# Computed effects of single replacements in an 86-residue minibinder against a bacterial DNA ligase

Target, DNA ligase from an Actinomycetes bacterium (possibly one domain of it): MTEDKPAHEGEQLFTGLTFVLTGTLVDMTRADATALIEALGGKVSGSVSKKTSYVVAGAEAGSKLEKARQLGVAILTEDQFKELAKK

Starting design, a minibinder: SSEYEMRVAEFFKIIDELAEEANRIINGSKTKKEFKKKKFALEDILDRAENFMFKLVTPEDFEKMEEKFIPIREALQEAYEEWKAQ

DNA ligases join breaks in DNA strands. Nothing described here was measured at the bench: the structures and the effects on binding are all computed predictions.

In the starting model, helices 2 and 3 of the binder lay against the target. On helix 2, binder Phe40 packed against target Ala31 and Thr34, and binder Asp47 formed salt bridges with target Arg30 and Lys64. Further along, binder Asn51 hydrogen-bonded to the backbone of target Ser63, and binder Phe54 packed on target Gly62, Ser63 and Glu66.

On helix 3, binder Phe62 packed on target Ser63, and binder Glu66 paired with target Lys67. Binder Arg73 packed on target Gly46 but lay close to target Lys64, which has the same charge. Binder Tyr80 hydrogen-bonded to target Glu38 and packed on it, and binder Lys84 formed a salt bridge with that same glutamate.

Each variant below was built on the running best, which at the outset was the starting design.

## 1. N51P

The replacement fell in the middle of helix 2, where binder Asn51 used its side chain to hydrogen-bond to the backbone of target Ser63. The binder bearing N51P was predicted to engage the target far less tightly than the running best did, so Asn51 was kept. The model gave no trustworthy placement for the variant, and its new contacts cannot be read. A likely reason is that proline has no amide side chain to make the hydrogen bond and tends to disrupt a helix.

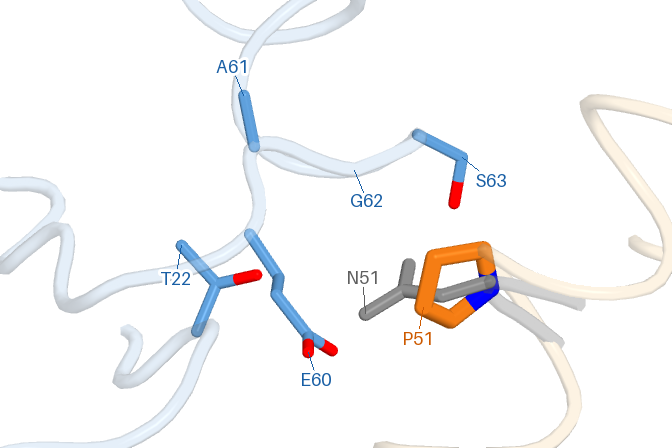
Close-up of N51P laid onto the earlier design's pose, old side chain gray, new one orange, and target Thr22, Glu60, Ala61, Gly62 and Ser63 blue. These views use one predicted model apiece and draw its polar contacts as dashes; the text goes by what most predictions agree on, which may be fewer bonds.

## 2. F54H

Binder Phe54, on helix 2, packed against target Gly62, Ser63 and Glu66. Histidine keeps an aromatic ring but is smaller and more polar. The F54H variant was predicted to lose affinity for the target, and the running best stood. The variant's pose was too uncertain to show what His54 touched. The loss may reflect poorer nonpolar packing by the smaller, polar ring.

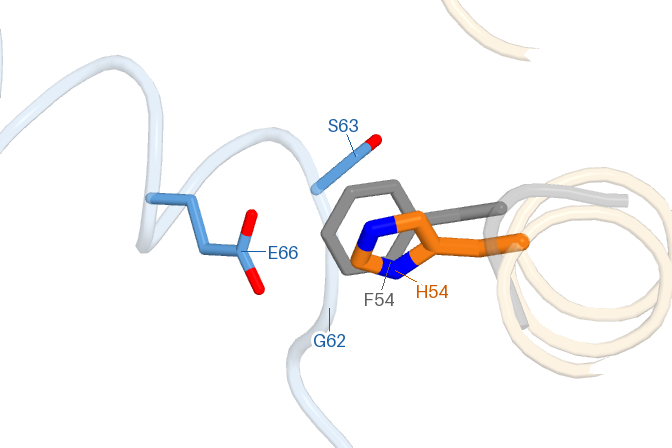
Close-up of F54H with target Gly62, Ser63 and Glu66.

## 3. F54L

The same phenylalanine, with the same three target neighbors, was next replaced by leucine, which is nonpolar but has no ring. Affinity of the binder for the target following F54L, with the running best as reference, was predicted to decrease greatly. Phe54 therefore remained. Again no reliable pose was available. Taken with F54H, the result suggests that this position needs a side chain both aromatic and fully nonpolar, since keeping only one of those properties was not enough.

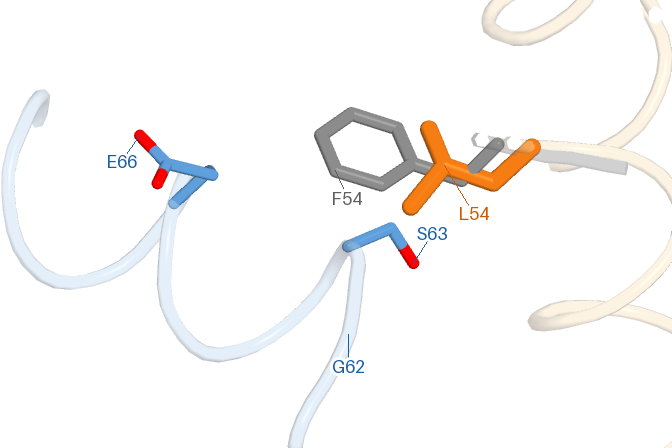
Close-up of F54L with target Gly62, Ser63 and Glu66.

## 4. D47K

Binder Asp47, on helix 2, formed salt bridges with target Arg30 and Lys64. The replacement turned its negative charge into a positive one. Against the running best, D47K was predicted to leave the binder a far poorer binder, and it was not carried forward. The contacts of Lys47 could not be modelled with confidence. Repulsion between the new lysine and the two positively charged target residues is the probable cause.

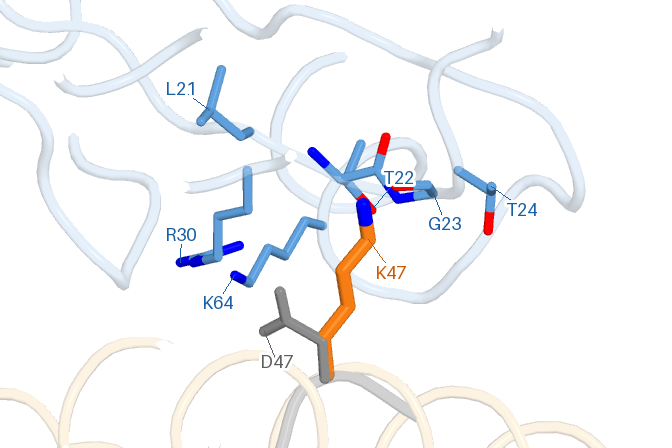
Close-up of D47K laid onto the earlier design's pose, with target Leu21, Thr22, Gly23, Thr24, Arg30 and Lys64.

## 5. K84Y

Binder Lys84, on helix 3, formed a salt bridge with target Glu38. Tyrosine is large and aromatic, but uncharged. The binder bearing K84Y was predicted to engage the target less tightly than the running best did, and Lys84 was retained. The prediction did not settle on a dependable position for the variant. The loss is consistent with the missing positive charge opposite Glu38.

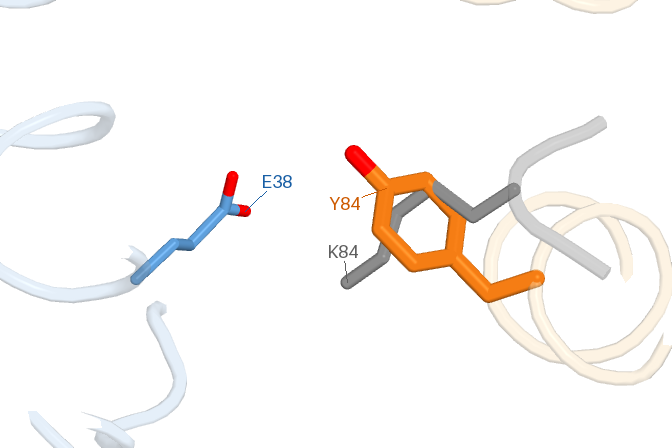
Close-up of K84Y with target Glu38.

## 6. M65L

Binder Met65 sat on helix 3 next to Glu66, but had no steady contact with the target itself. The replacement exchanged one nonpolar side chain for another. The M65L variant was predicted to keep roughly the affinity of the running best, which was left as it was. Leu65 made no steady target contact either. A conservative change away from the interface would be expected to matter little.

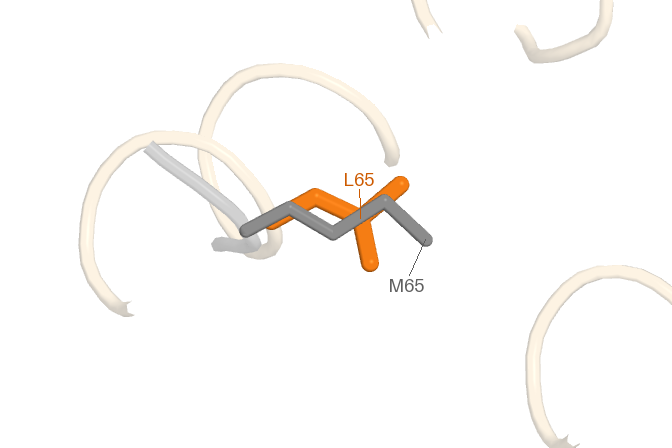
Close-up of M65L, where no target residue is close enough to be drawn.

## 7. F62Q

Binder Phe62, on helix 3, packed on target Ser63, the residue also reached by Asn51 and Phe54 from helix 2. Glutamine put a polar amide in place of the aromatic ring. Affinity of the binder for the target following F62Q, with the running best as reference, was predicted to decrease. The phenylalanine stayed. No firm pose emerged, so the fate of the Ser63 contact is unknown. Loss of nonpolar, aromatic packing is the simplest explanation.

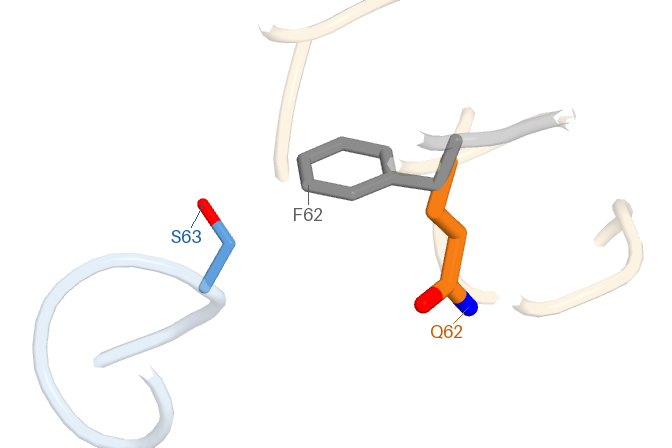
Close-up of F62Q with target Ser63.

## 8. D47S

This variant returned to binder Asp47 and its salt bridges with target Arg30 and Lys64. Serine is small, polar and neutral, so the replacement removed the negative charge without reversing it. Against the running best, D47S was predicted to leave the binder a far poorer binder, and Asp47 was kept. The pose was too unsure for contacts to be assigned. Because a neutral residue also failed in the prediction, repulsion cannot be the whole account of this position; the negative charge itself appears to be needed.

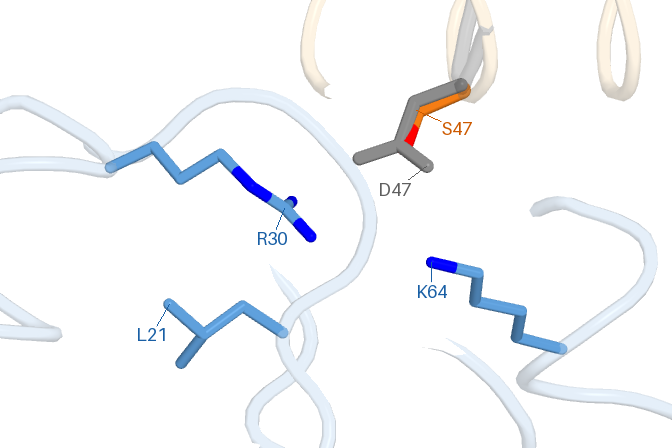
Close-up of D47S laid onto the earlier design's pose, with target Leu21, Arg30 and Lys64.

## 9. T31S

Binder Thr31 lay in a loop and had no steady contact with the target. Serine retains the hydroxyl group and drops a methyl group. The binder bearing T31S was predicted to engage the target about as tightly as the running best did, and the replacement was not adopted. Ser31 likewise stayed clear of the target. The small effect fits a minor change in size outside the interface.

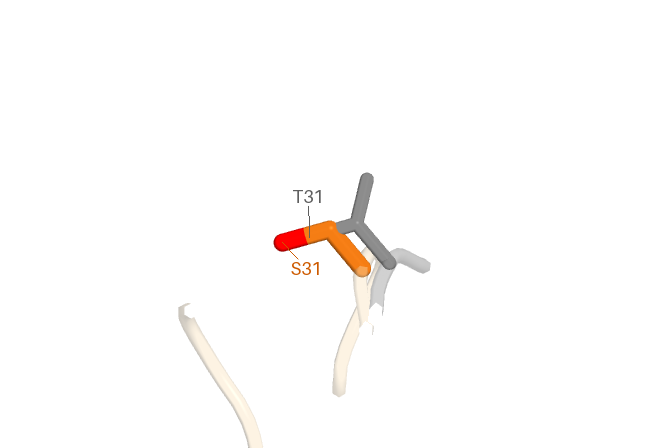
Close-up of T31S, where no target residue is close enough to be drawn.

## 10. K36Y

Binder Lys36, on helix 2, made no steady target contact. The replacement exchanged its long, positively charged side chain for a large aromatic one. The K36Y variant was predicted to gain a great deal of affinity for the target, and it became the running best.

Tyr36 itself still made no steady contact with the target. The changes appeared elsewhere on helix 2: binder Asp44 gained a salt bridge with target Arg30, and binder Asp47 gained a hydrogen bond to target Thr22 and packed on it. These new contacts agree with the predicted gain, but they do not show how a residue away from the target brought it about.

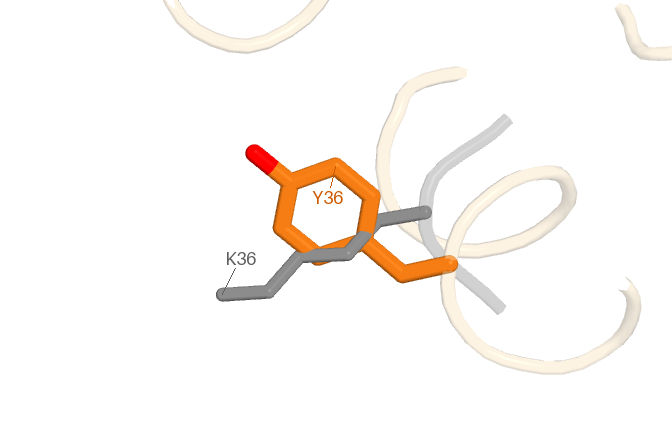
Close-up of K36Y, where no target residue is close enough to be drawn.

## 11. I70T

Binder Ile70, on helix 3, made only marginal contact with target Ser47. Threonine is smaller and more polar. Affinity of the binder for the target following I70T, with the running best as reference, was predicted to decrease greatly, so Ile70 remained.

Thr70 had no steady target contact. Binder Asn51 newly packed on target Gly62, but the Asp44 salt bridge with Arg30 and both Asp47 contacts with Thr22 disappeared. Those losses match the predicted decline, though the slight contact at position 70 does not explain why they occurred.

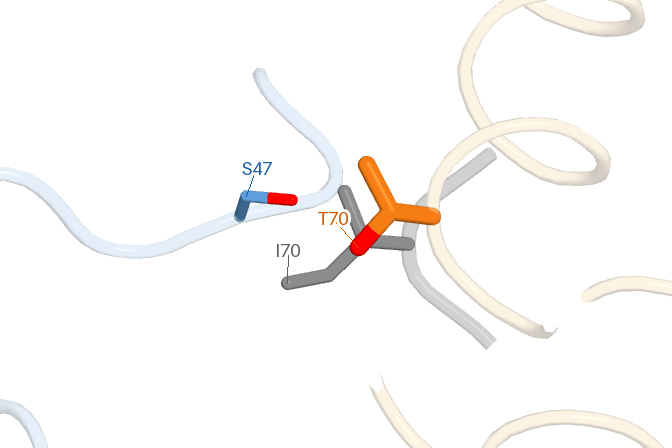
Close-up of I70T, in the K36Y background, with target Ser47.

## 12. R73Q

Binder Arg73, on helix 3, packed on target Gly46 while lying close to the like-charged target Lys64. Glutamine is polar and still fairly long, but neutral. Against the running best, R73Q was predicted to leave the binder a better binder, and it was carried forward together with K36Y.

Gln73 kept its packing on Gly46, and binder Glu50 gained a hydrogen bond to target Ser63. Relief of the repulsion between Arg73 and Lys64 is a plausible source of the gain.

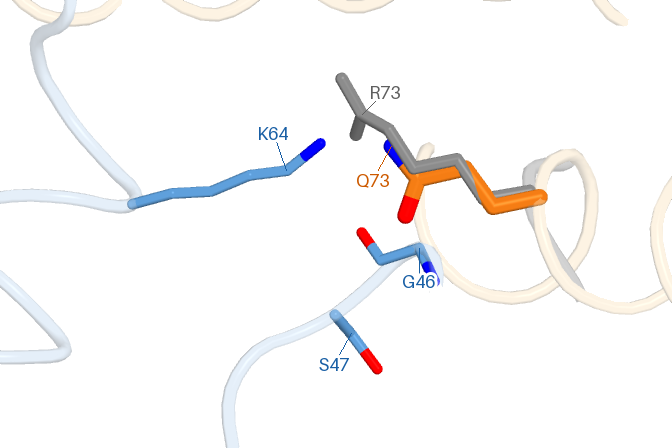
Close-up of R73Q with target Gly46, Ser47 and Lys64.

## 13. E43W

Binder Glu43, on helix 2, packed on target Arg30. Tryptophan offered a much larger, aromatic surface but no charge. The binder bearing E43W was predicted to engage the target less tightly than the running best did, and Glu43 was kept.

Trp43 nevertheless packed on both Arg30 and target Val44. Binder Asp47 also packed on Arg30, and binder Gln77 hydrogen-bonded to the backbone of Val44. Added contacts thus did not translate into a better prediction; losing a negative charge beside Arg30 may have outweighed them.

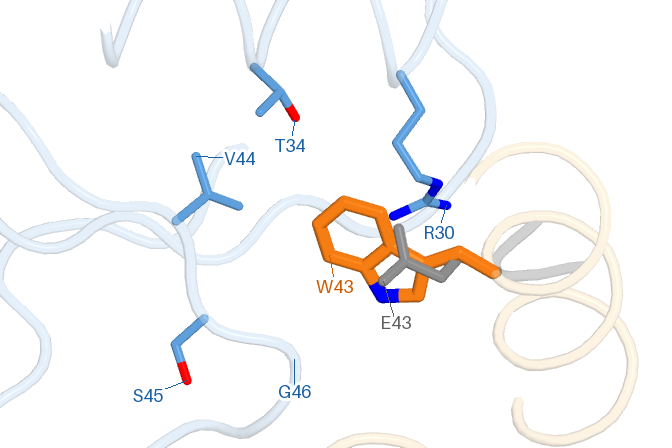
Close-up of E43W with target Arg30, Thr34, Val44, Ser45 and Gly46.

## 14. Q77N

Binder Gln77, on helix 3, made only slight contact with target Val44. Asparagine carries the same amide on a shorter side chain. The Q77N variant was predicted to keep about the affinity of the running best, which did not change. Asn77 touched Val44 just as lightly. With so little contact at stake, a modest shortening would be expected to have little effect.

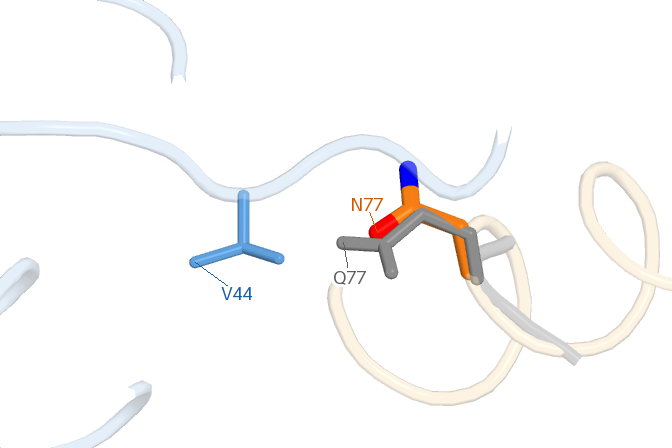
Close-up of Q77N with target Val44.

## 15. L56N

Binder Leu56, on helix 2, had no steady contact with the target, although Phe54 nearby did. The replacement swapped a nonpolar side chain for a polar one. Affinity of the binder for the target following L56N, with the running best as reference, was predicted to be about maintained, and Leu56 was left in place. Asn56 also made no steady target contact, which fits a position outside the interface.

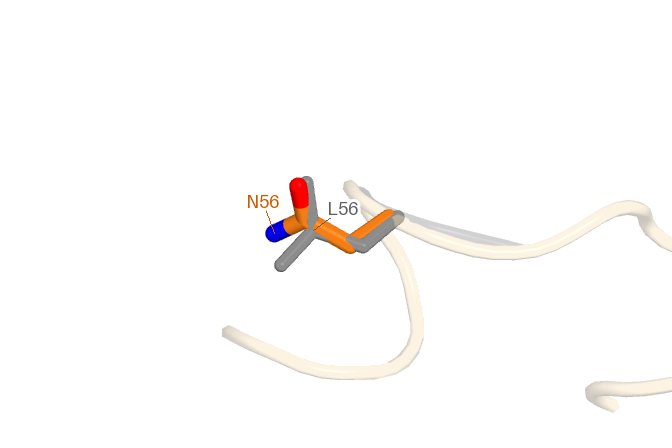
Close-up of L56N, where no target residue is close enough to be drawn.

## 16. F40Q

In the running best, binder Phe40 on helix 2 packed on target Arg30, Ala31 and Thr34. Glutamine is polar and lacks the ring. Against the running best, F40Q was predicted to leave the binder a poorer binder, and Phe40 was retained. Gln40 packed only on Ala31, and the salt bridge between binder Lys84 and target Glu38 was lost as well. The smaller packing surface of a polar, non-aromatic side chain probably contributed.

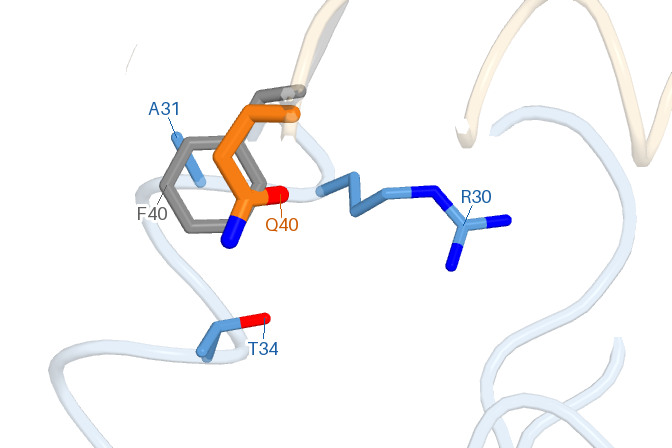
Close-up of F40Q with target Arg30, Ala31 and Thr34.

## 17. I70T

This replacement was made again, now with Gln73 in place of Arg73. Binder Ile70 still only grazed target Ser47. The binder bearing I70T was predicted to engage the target about as tightly as the running best did, and Ile70 stayed.

Thr70 kept the same light contact, and binder Gln77 gained a hydrogen bond to the backbone of target Val44. The effect of I70T therefore depended on the background, which differed only at position 73. The contacts do not reveal why.

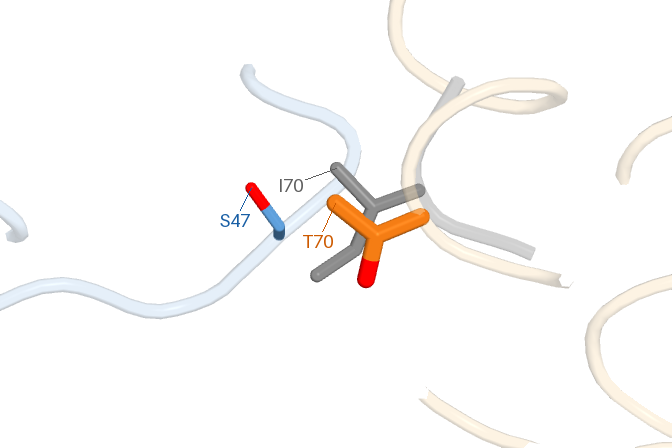
Close-up of I70T, in the background carrying K36Y and R73Q, with target Ser47.

## 18. D47L

By this stage binder Asp47 formed salt bridges with target Arg30 and Lys64, hydrogen-bonded to Thr22 and to the backbone of Gly23, and packed on Thr22. Leucine is similar in size but nonpolar and uncharged. The D47L variant was predicted to lose a great deal of affinity for the target, and Asp47 was kept.

Leu47 packed on Thr22, Gly23 and Lys64, but could form neither the salt bridges nor the hydrogen bonds. Binder Asn51 lost its packing on target Ala61 and its hydrogen bond to the backbone of Gly62, and the salt bridge from binder Lys55 to target Glu60 also vanished. As with lysine and serine, the missing negative charge is the likeliest common cause.

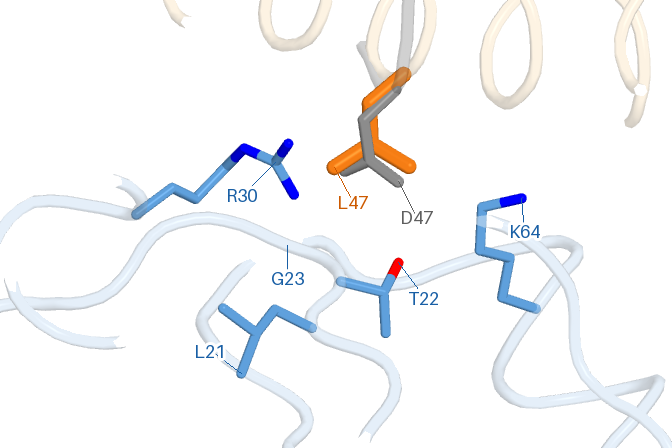
Close-up of D47L with target Leu21, Thr22, Gly23, Arg30 and Lys64.

## Final design

The overall best was the design carrying K36Y and R73Q, predicted to bind far better than the starting design. Its modelled interface was confident.

Final design: SSEYEMRVAEFFKIIDELAEEANRIINGSKTKKEFYKKKFALEDILDRAENFMFKLVTPEDFEKMEEKFIPIQEALQEAYEEWKAQ

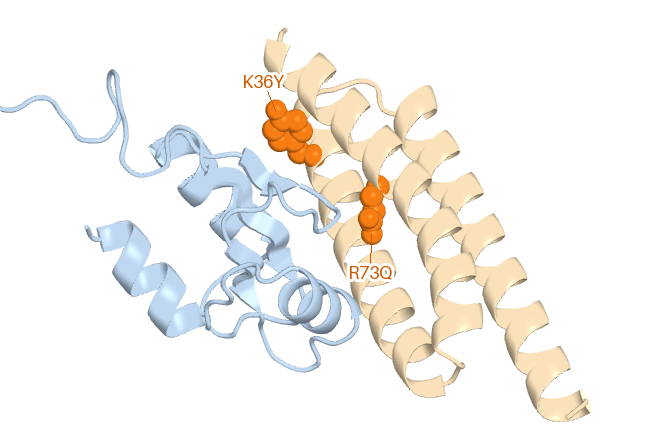
The whole final complex, target pale blue and binder pale orange, with the side chains changed by K36Y and R73Q as orange spheres.

## What this target wants from a binder

The predictions favored a negative charge facing target Arg30 and Lys64. Asp47 was the clearest case: lysine, serine and leucine were all predicted to be far worse there. Glu43 also appeared preferable to tryptophan beside Arg30, despite tryptophan's wider contact. In the final model, Asp44 and Glu50 added salt bridges with Arg30 and Lys64, though neither position was varied.

Nonpolar aromatic side chains were favored at positions 40, 54 and 62. Phe40 covered Arg30, Ala31 and Thr34, while Phe54 and Phe62 met the target around Ser63. Glutamine was predicted to be worse at 40 and 62, as were histidine and leucine at 54. Asn51, which hydrogen-bonded to the backbone around Ser63, was favored over proline, the only alternative tried. A positive charge at position 84 suited target Glu38 better than tyrosine did.

The predictions advised against positive charge near Lys64: neutral Gln73 was preferred to Arg73. Tyr36 was strongly preferred to Lys36, but without a direct contact to explain it, that lesson is best limited to this design. Positions 31, 56, 65 and 77 tolerated the single replacement tried at each. Position 70 calls for caution, since threonine was predicted to be harmful with Arg73 and nearly neutral with Gln73.